Review of a minibinder against an SMI1/KNR4 family protein

The target is an SMI1/KNR4 family protein from Microbacteriaceae, or possibly one domain of it: MELVELLRSRNGFYAFESALHVWGVGAVEGEDLREWNRESLWRYAFNGLDRGLTFFAEDIFGGQFGLAGSTVVSFDPETAERVVIAESLEEWAAKVLEDYALLTGHPLAHAWQEEYGALRAGYRLVPKVPFVLGGEYSLSNVVEMRDFEAMRARGALAARIHGSADGTSIEFEF

The starting design is a minibinder of 79 residues: NIFEKFLKFAFFFNGLEGIPKLSLLNLSPKEKIFVEAGKNGKKFKIRKKRKIEQQKEFYEKNKEFFEKLYEKGLKVLEE

Modelled complex:
Amino acid sequence: MELVELLRSRNGFYAFESALHVWGVGAVEGEDLREWNRESLWRYAFNGLDRGLTFFAEDIFGGQFGLAGSTVVSFDPETAERVVIAESLEEWAAKVLEDYALLTGHPLAHAWQEEYGALRAGYRLVPKVPFVLGGEYSLSNVVEMRDFEAMRARGALAARIHGSADGTSIEFEF
Amino acid sequence: NIFEKFLKFAFFFNGLEGIPKLSLLNLSPKEKIFVEAGKNGKKFKIRKKRKIEQQKEFYEKNKEFFEKLYEKGLKVLEE
């Protein structure tokens, strides 16, 4: 299993200046992939929209990379949209190496940390106004937020959007 | 081994010290945007495309800095 190979090399880590976080497997509290995927942590908020994926990594904004069998899927927590981005973890690693700026969000992560200091472990840069709702890709539109709290809020929003009639206005509050 | 190369490259970025800071003086001010959700999917695709374009634009505004970083990262793989 490819994920086991990667984790044997480094069992959980932050890379690309915190822009990429890969969950480990083990006894370390707060860094365990199984804890991250536990239904009661945040996945309940997606109301089944995230089914069939095991999330193993995340970009700077808390966008998720998940496994469906051997396939790597990108999961956008704002919309619950999923896109197959690689047919194997090796292909995923090669793609991230080739285009890390887009796939991890490192440029904005670097700019934020240059301005405000190191991003804390367990935190992501979460848009105040979701990108899907027109929020800007800018330092002024992101805040440091606890990873599982951000996912809970996004799941609630995604579920509301999917449950709403077309044209429904959604009032967003920080 | 691709995972070894991946880790070497990815961890290079964790050790960025002594590199001159790039000024990001003209970061865009916040704009008020009225948003509708639940449309037939076209609004979400258009806004996702716009986000990707903004990510690329941000990189391009600071291209000299980020390309130098990328080149240094690639040199780590040669060692």

The binder's first helix lies in a largely hydrophobic groove lined by target Phe13, Phe16, Trp92, Ala93 and Val96. Its second helix crosses target Leu102, Pro107 and Tyr137, while the intervening loops and short strand approach target Val132, Leu133 and Ile170. All structures and outcomes here are computed, and none comes from a binding experiment. Each step modifies the baseline, meaning the best design so far.

Step 1 combines p.Phe6Ser and p.Ala10Glu in the first helix, and the design ranks worse. Binder Phe6 reaches target Phe13, Phe16, Leu20, Trp92, Ala93 and Val96, whereas serine keeps only Phe13. Binder Glu10 gains a salt bridge to target Arg10 but loses alanine's backbone hydrogen bond to target Phe16. Either the emptied groove or the missing bond could be responsible.

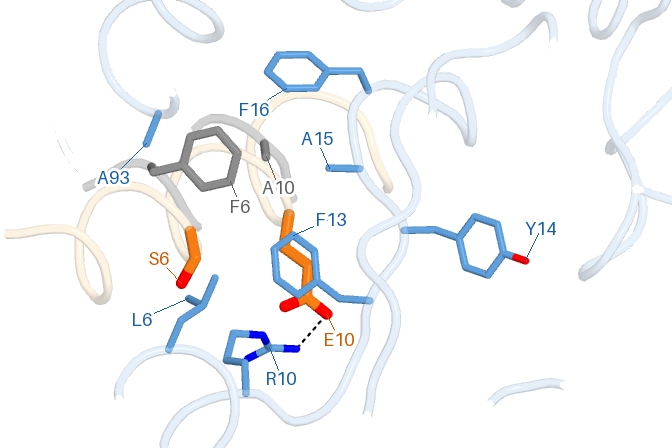
Substitutions p.Phe6Ser and p.Ala10Glu, with old side chains in gray, new ones in orange and target residues, including Arg10, Phe13 and Phe16, in blue. Only one of the repeated predictions is pictured each time, with dashes for its possible hydrogen bonds; the text goes by what most predictions agree on, which may be fewer bonds.

Step 2, p.Phe9Lys with p.Leu24Tyr, ranks about level with the baseline. In the first helix, lysine gives up target Phe16 but stays against Leu97 and Tyr100 and hydrogen-bonds to the Leu97 backbone, so its long side chain may partly replace the ring. Binder loop residue 24 loses a marginal contact with target Ala111.

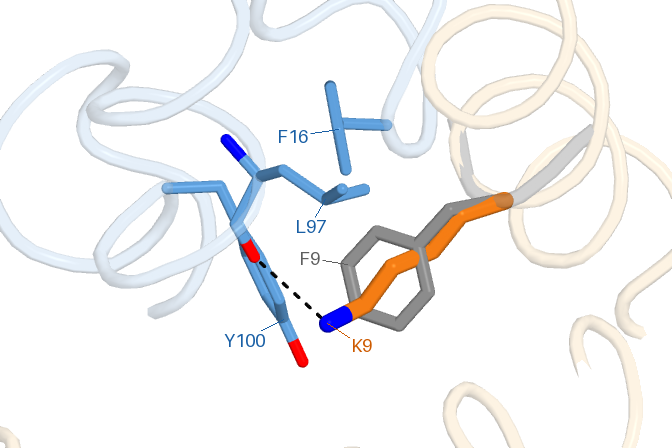
Substitution p.Phe9Lys beside target Phe16, Leu97 and Tyr100.

In step 3, p.Phe12Gly and p.Lys30Glu are together expected to reduce affinity. Binder position 12 has no stable target contact either way, and loop residue 30 loses only a glancing one with target Phe174. The pose moves, but these contacts explain little. Glycine may destabilize the first helix.

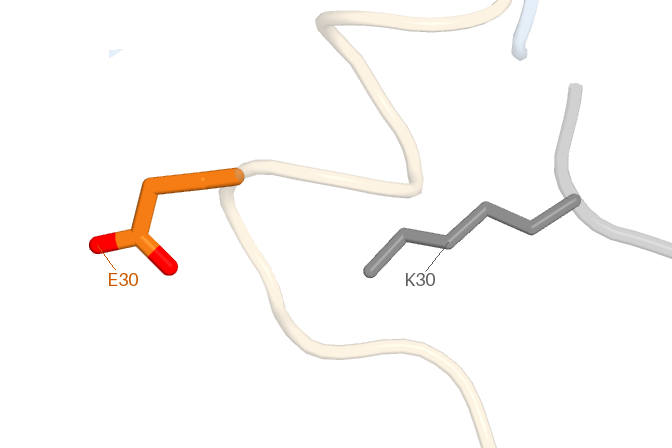
Substitution p.Lys30Glu, with the old binder overlaid on the new pose and no target residue close enough to draw.

Step 4 makes p.Phe9His and leaves the ranking essentially unchanged. Histidine retains target Phe16, Leu97 and Tyr100 and adds a hydrogen bond to Tyr100, while a shift in pose trades contacts elsewhere. A polar ring seems acceptable here, without a net advantage.

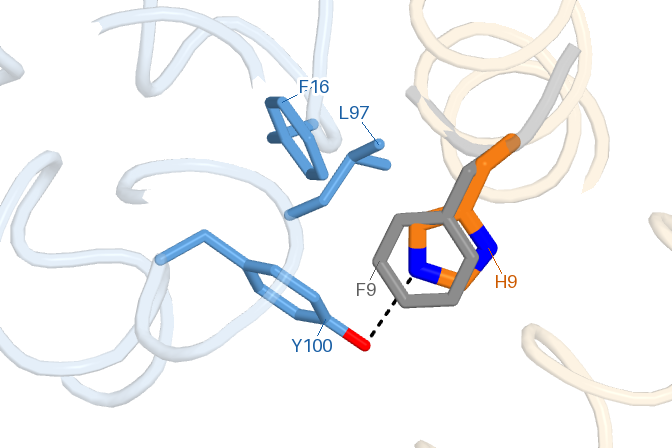
Substitution p.Phe9His with target Phe16, Leu97 and Tyr100.

Step 5, p.Ala10Tyr, is inferior by the score. Tyrosine meets target Phe13, but the pose changes and alanine's contact and backbone bond with target Phe16 disappear. Glutamate also loses that bond, suggesting that the helix needs a small residue here to approach closely.

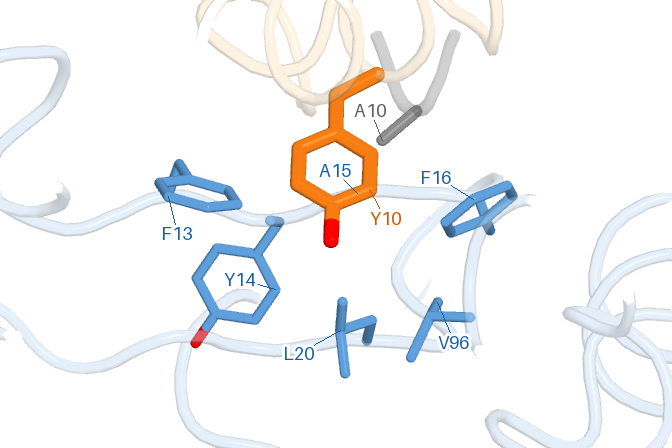
Substitution p.Ala10Tyr among target Phe13, Tyr14, Ala15 and Phe16.

Step 6 pairs p.Leu7Ile with p.Phe9Trp, and the design ranks about the same. Both residues keep their target neighbors: Leu6, Ser9, Arg10 and Phe13 for isoleucine, and Phe16, Leu97 and Tyr100 for tryptophan. These hydrophobic replacements appear to do much the same job as the originals.

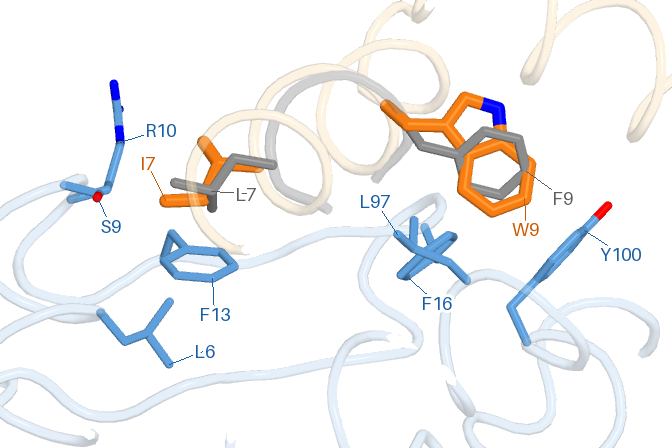
Substitutions p.Leu7Ile and p.Phe9Trp near target Leu6, Phe13, Phe16 and Tyr100.

With p.Phe6Leu in step 7, no appreciable change in affinity is predicted. Leucine retains target Phe16, Ala93 and Val96 and adds Leu97, but no longer reaches target Phe13, Leu20 or Trp92. It apparently fills enough of the groove in this setting. The starting design remains the baseline.

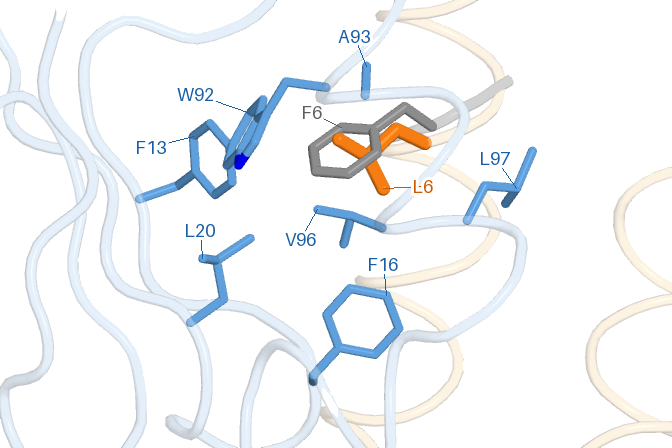
Substitution p.Phe6Leu among target Phe16, Trp92, Ala93, Val96 and Leu97.

Step 8 introduces p.Phe44Tyr in the binder's strand and ranks far better. Phenylalanine lies against target Thr79, Val132 and Ile161. In the rearranged pose, tyrosine lies against target Leu133 and Phe174, and its backbone hydrogen-bonds to that of target Ile170. Binder Lys42 pairs likewise with target Phe172, while binder Ala37 releases target Thr168.

The gain plausibly comes from strand pairing along the target's C-terminal segment. The same backbone bonds appear with phenylalanine in steps 3 and 5, however, so they neither require tyrosine nor guarantee improvement, and the hydroxyl has no evident partner. This design becomes the baseline.

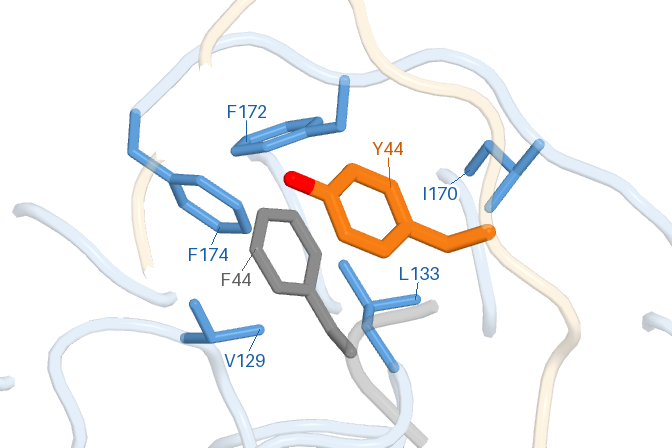
Substitution p.Phe44Tyr near target Leu133, Ile170, Phe172 and Phe174, with the old binder overlaid on the new pose.

Step 9, p.Asn26Pro, ranks worse than this new baseline. Neither residue at this loop position holds a contact with the target, yet the pose moves and binder Lys42 loses its backbone bond to target Phe172. Proline may constrain the loop in a way that disturbs the strand.

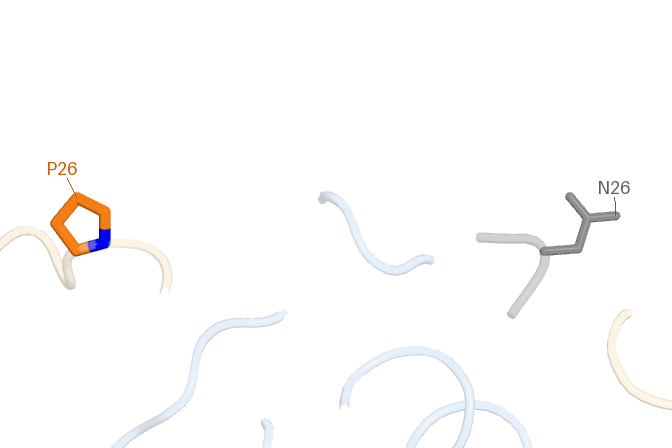
Substitution p.Asn26Pro, with the old binder superposed on the new pose and no target residue within drawing range.

Step 10 brings in p.Leu27Phe and p.Tyr70Arg, a pair expected to enhance affinity. Binder loop residue 27 moves from target Leu139 to Glu144. In the second helix, arginine preserves tyrosine's contact with target Tyr100 and adds a hydrogen bond to the backbone of target Glu98. Either the broader ring or arginine's long reach to a backbone acceptor could help, and their effects are not separated. Both are carried into the baseline.

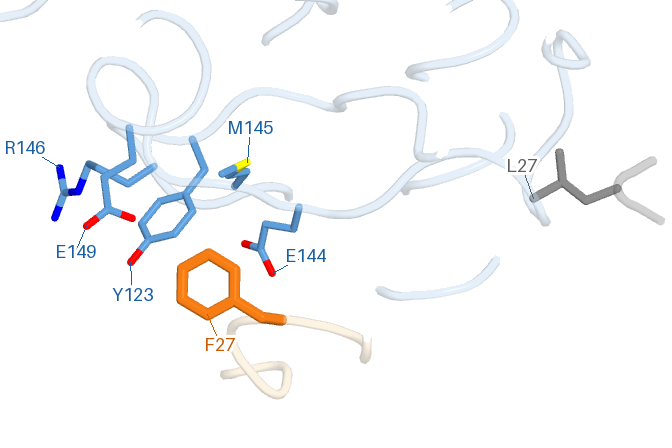
Substitution p.Leu27Phe near target Tyr123, Glu144 and Met145, with the old binder overlaid on the new pose.

In step 11, p.Lys51Phe ranks far worse. This second-helix lysine forms a salt bridge with target Asp59 while resting against Phe61 and Phe131. Phenylalanine keeps those aromatic neighbors and adds target Tyr137, but cannot pair with the acid. The pose also shifts, breaking the strand's bonds to target Ile170 and Phe172. The charge probably helps hold the binder in position.

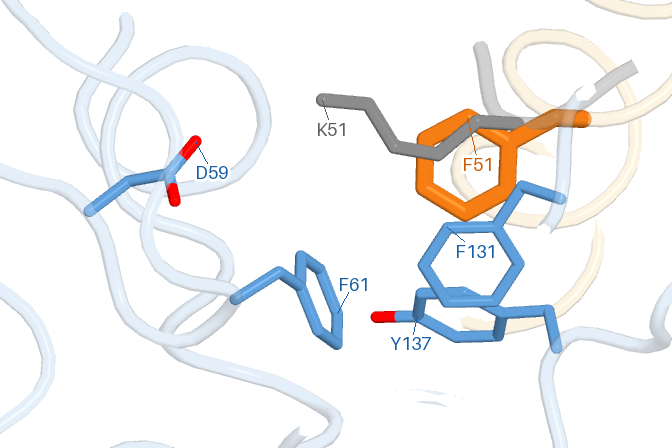
Substitution p.Lys51Phe with target Asp59, Phe61, Phe131 and Tyr137.

Step 12 joins p.Asn26Pro to p.Gln54Phe and is inferior by the score. In the second helix, binder Gln54 hydrogen-bonds to the backbone of target Gly135 and Tyr137, whereas phenylalanine offers only nonpolar contact with target Phe131 and Tyr137. Those lost bonds may matter, but the proline, again away from the target, is already unfavorable alone in step 9.

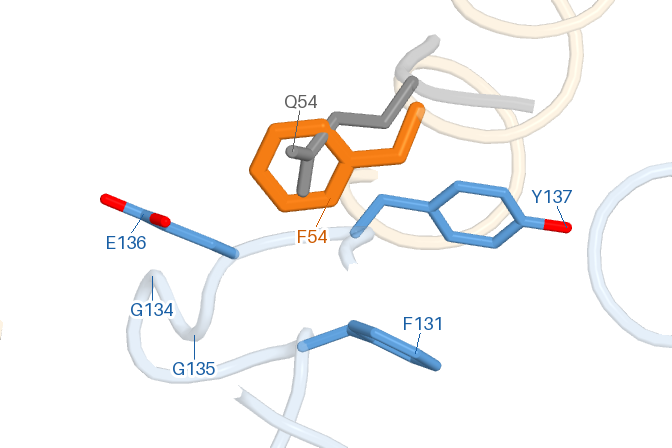
Substitution p.Gln54Phe beside target Phe131, Gly135, Glu136 and Tyr137.

Step 13, p.Phe13Leu in the binder's first helix, is expected to reduce affinity. Leucine maintains contact with target Phe16 and Tyr100 but falls short of His106. The larger ring seems better suited to spanning this aromatic cluster.

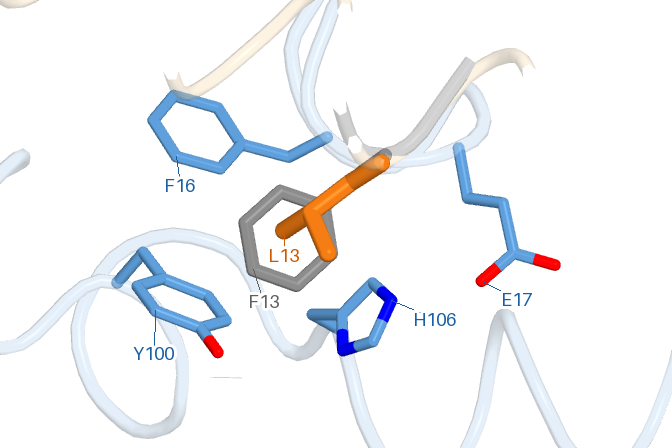
Substitution p.Phe13Leu facing target Phe16, Tyr100 and His106.

Step 14 makes the loop substitution p.Ile19Lys, which ranks worse. Neither side chain engages the target consistently, so direct contacts give no explanation. The effect may be indirect, since binder Tyr44 loses contact with target Phe174 and binder Ile46 no longer rests against target Thr168.

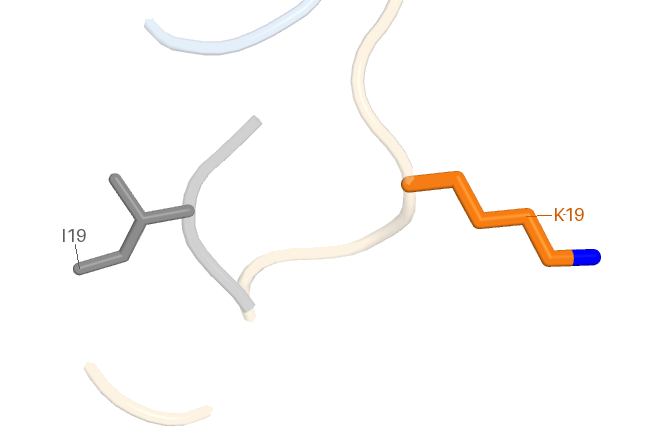
Substitution p.Ile19Lys, with the old binder overlaid on the new pose and no target residue near enough to show.

In step 15, p.Phe3Trp and p.Asn26His give a design that ranks below the baseline. Near the start of the first helix, tryptophan touches the same target residues as phenylalanine: Glu5, Leu6, Leu89, Glu90 and Ala93. Histidine only grazes target Tyr116. Neighboring helix contacts rearrange, but this step alone cannot assign the cost.

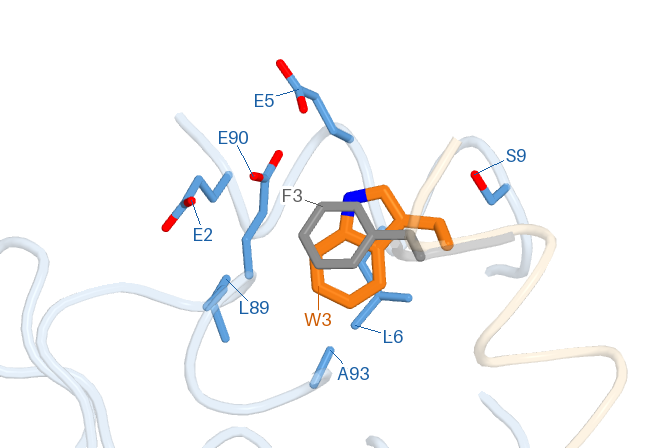
Substitution p.Phe3Trp among target Glu5, Leu6, Leu89, Glu90 and Ala93.

Step 16 applies p.Phe3Trp alone, and it too ranks worse, so the histidine is not needed for a decline. Tryptophan again keeps the same partners, but binder Ile2 loses target Ala94 and binder Phe6 exchanges target Leu6 and Phe16 for other groove residues. The bulkier ring may change how the helix sits.

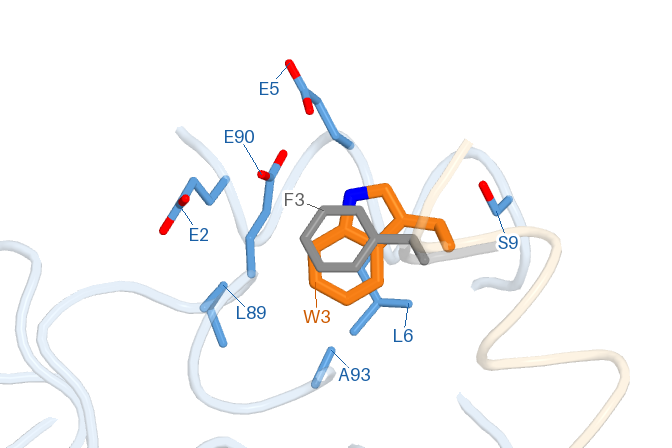
Substitution p.Phe3Trp with target Glu2, Leu6, Ser9, Leu89 and Ala93.

Step 17 repeats p.Phe6Leu on the current baseline, where it is inferior by the score. Leucine reaches the same target residues as in step 7, giving up target Leu6 and Trp92, and binder Gln54 loses its bond to target Gly135. The same substitution is neutral in the starting design, so tolerance for a smaller side chain seems to depend on the rest of the interface.

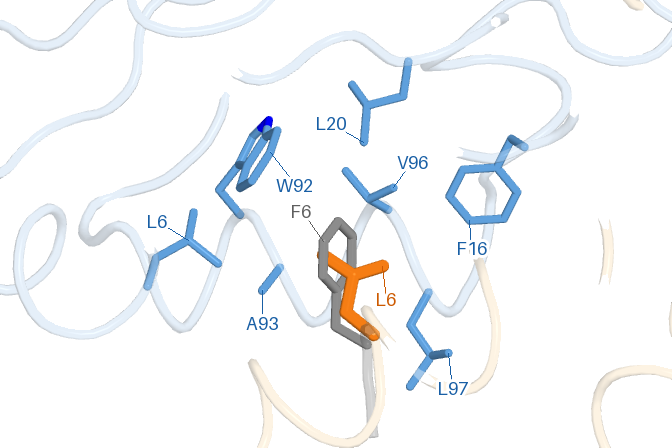
Substitution p.Phe6Leu near target Leu6, Phe16, Trp92 and Val96.

Step 18 combines p.Asn14Tyr with p.Asn26Asp and is expected to reduce affinity greatly. In the first helix, binder Asn14 hydrogen-bonds to the backbone of target Tyr14, Phe16 and Glu17. Its replacement loses all those bonds and simply leans on target Glu17, while binder Asp26 brushes target Arg120. Losing the compact amide is the likelier cause, though it is not tested alone.

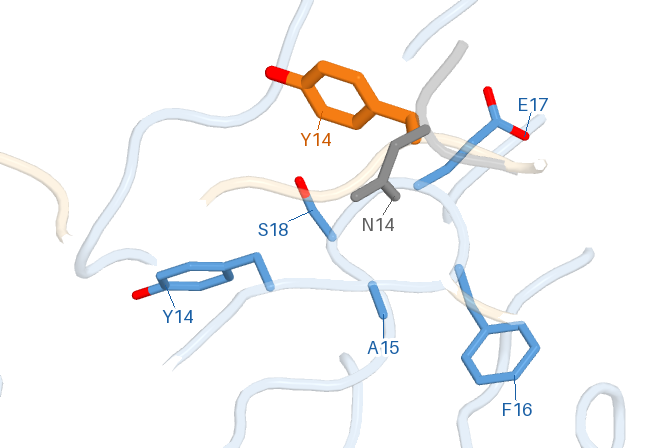
Substitution p.Asn14Tyr beside target Tyr14, Ala15, Phe16 and Glu17.

The best design overall is that of step 10, carrying p.Leu27Phe, p.Phe44Tyr and p.Tyr70Arg. It ranks far better than the start, and its interface is predicted with confidence. Its sequence is: NIFEKFLKFAFFFNGLEGIPKLSLLNFSPKEKIFVEAGKNGKKYKIRKKRKIEQQKEFYEKNKEFFEKLREKGLKVLEE

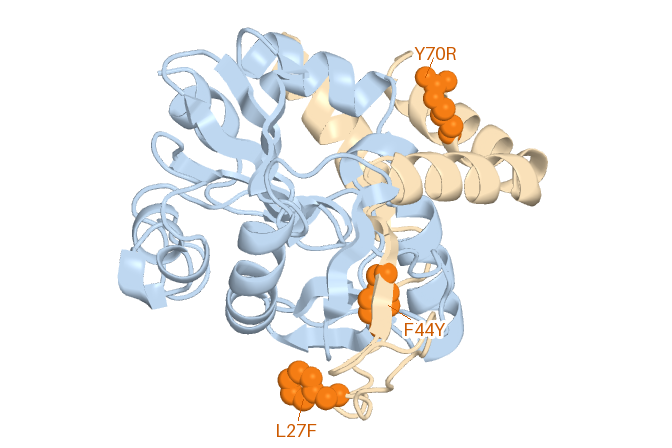
The whole final complex, with the target in pale blue, the binder in pale orange and side chains that differ from the start as orange spheres.

Against this target, the predictions favor a closely fitted first helix, with phenylalanine at binder positions 3, 6 and 13, a small residue at 10 and asparagine at 14 to bond with the backbone around target Phe16. Binder position 9 is more permissive, at least in the starting design, where variants with histidine, lysine or tryptophan rank about the same.

They also favor a binder strand paired with target Ile170 and Phe172, with tyrosine at binder position 44 giving the largest gain. Along the second helix, binder Phe58 and Phe66 cover target Pro107, although neither is varied. The polar preferences there are lysine at 51 opposite target Asp59 and, less certainly, glutamine at 54. Binder Phe27 and Arg70 are supported as a pair.

The predictions argue against enlarging binder positions 3 and 10, shrinking 6 and 13, or trading salt bridges and hydrogen bonds to the target backbone for aromatic bulk. They also disfavor lysine at binder position 19 and proline at 26, even though these loop positions make no stable contact with the target.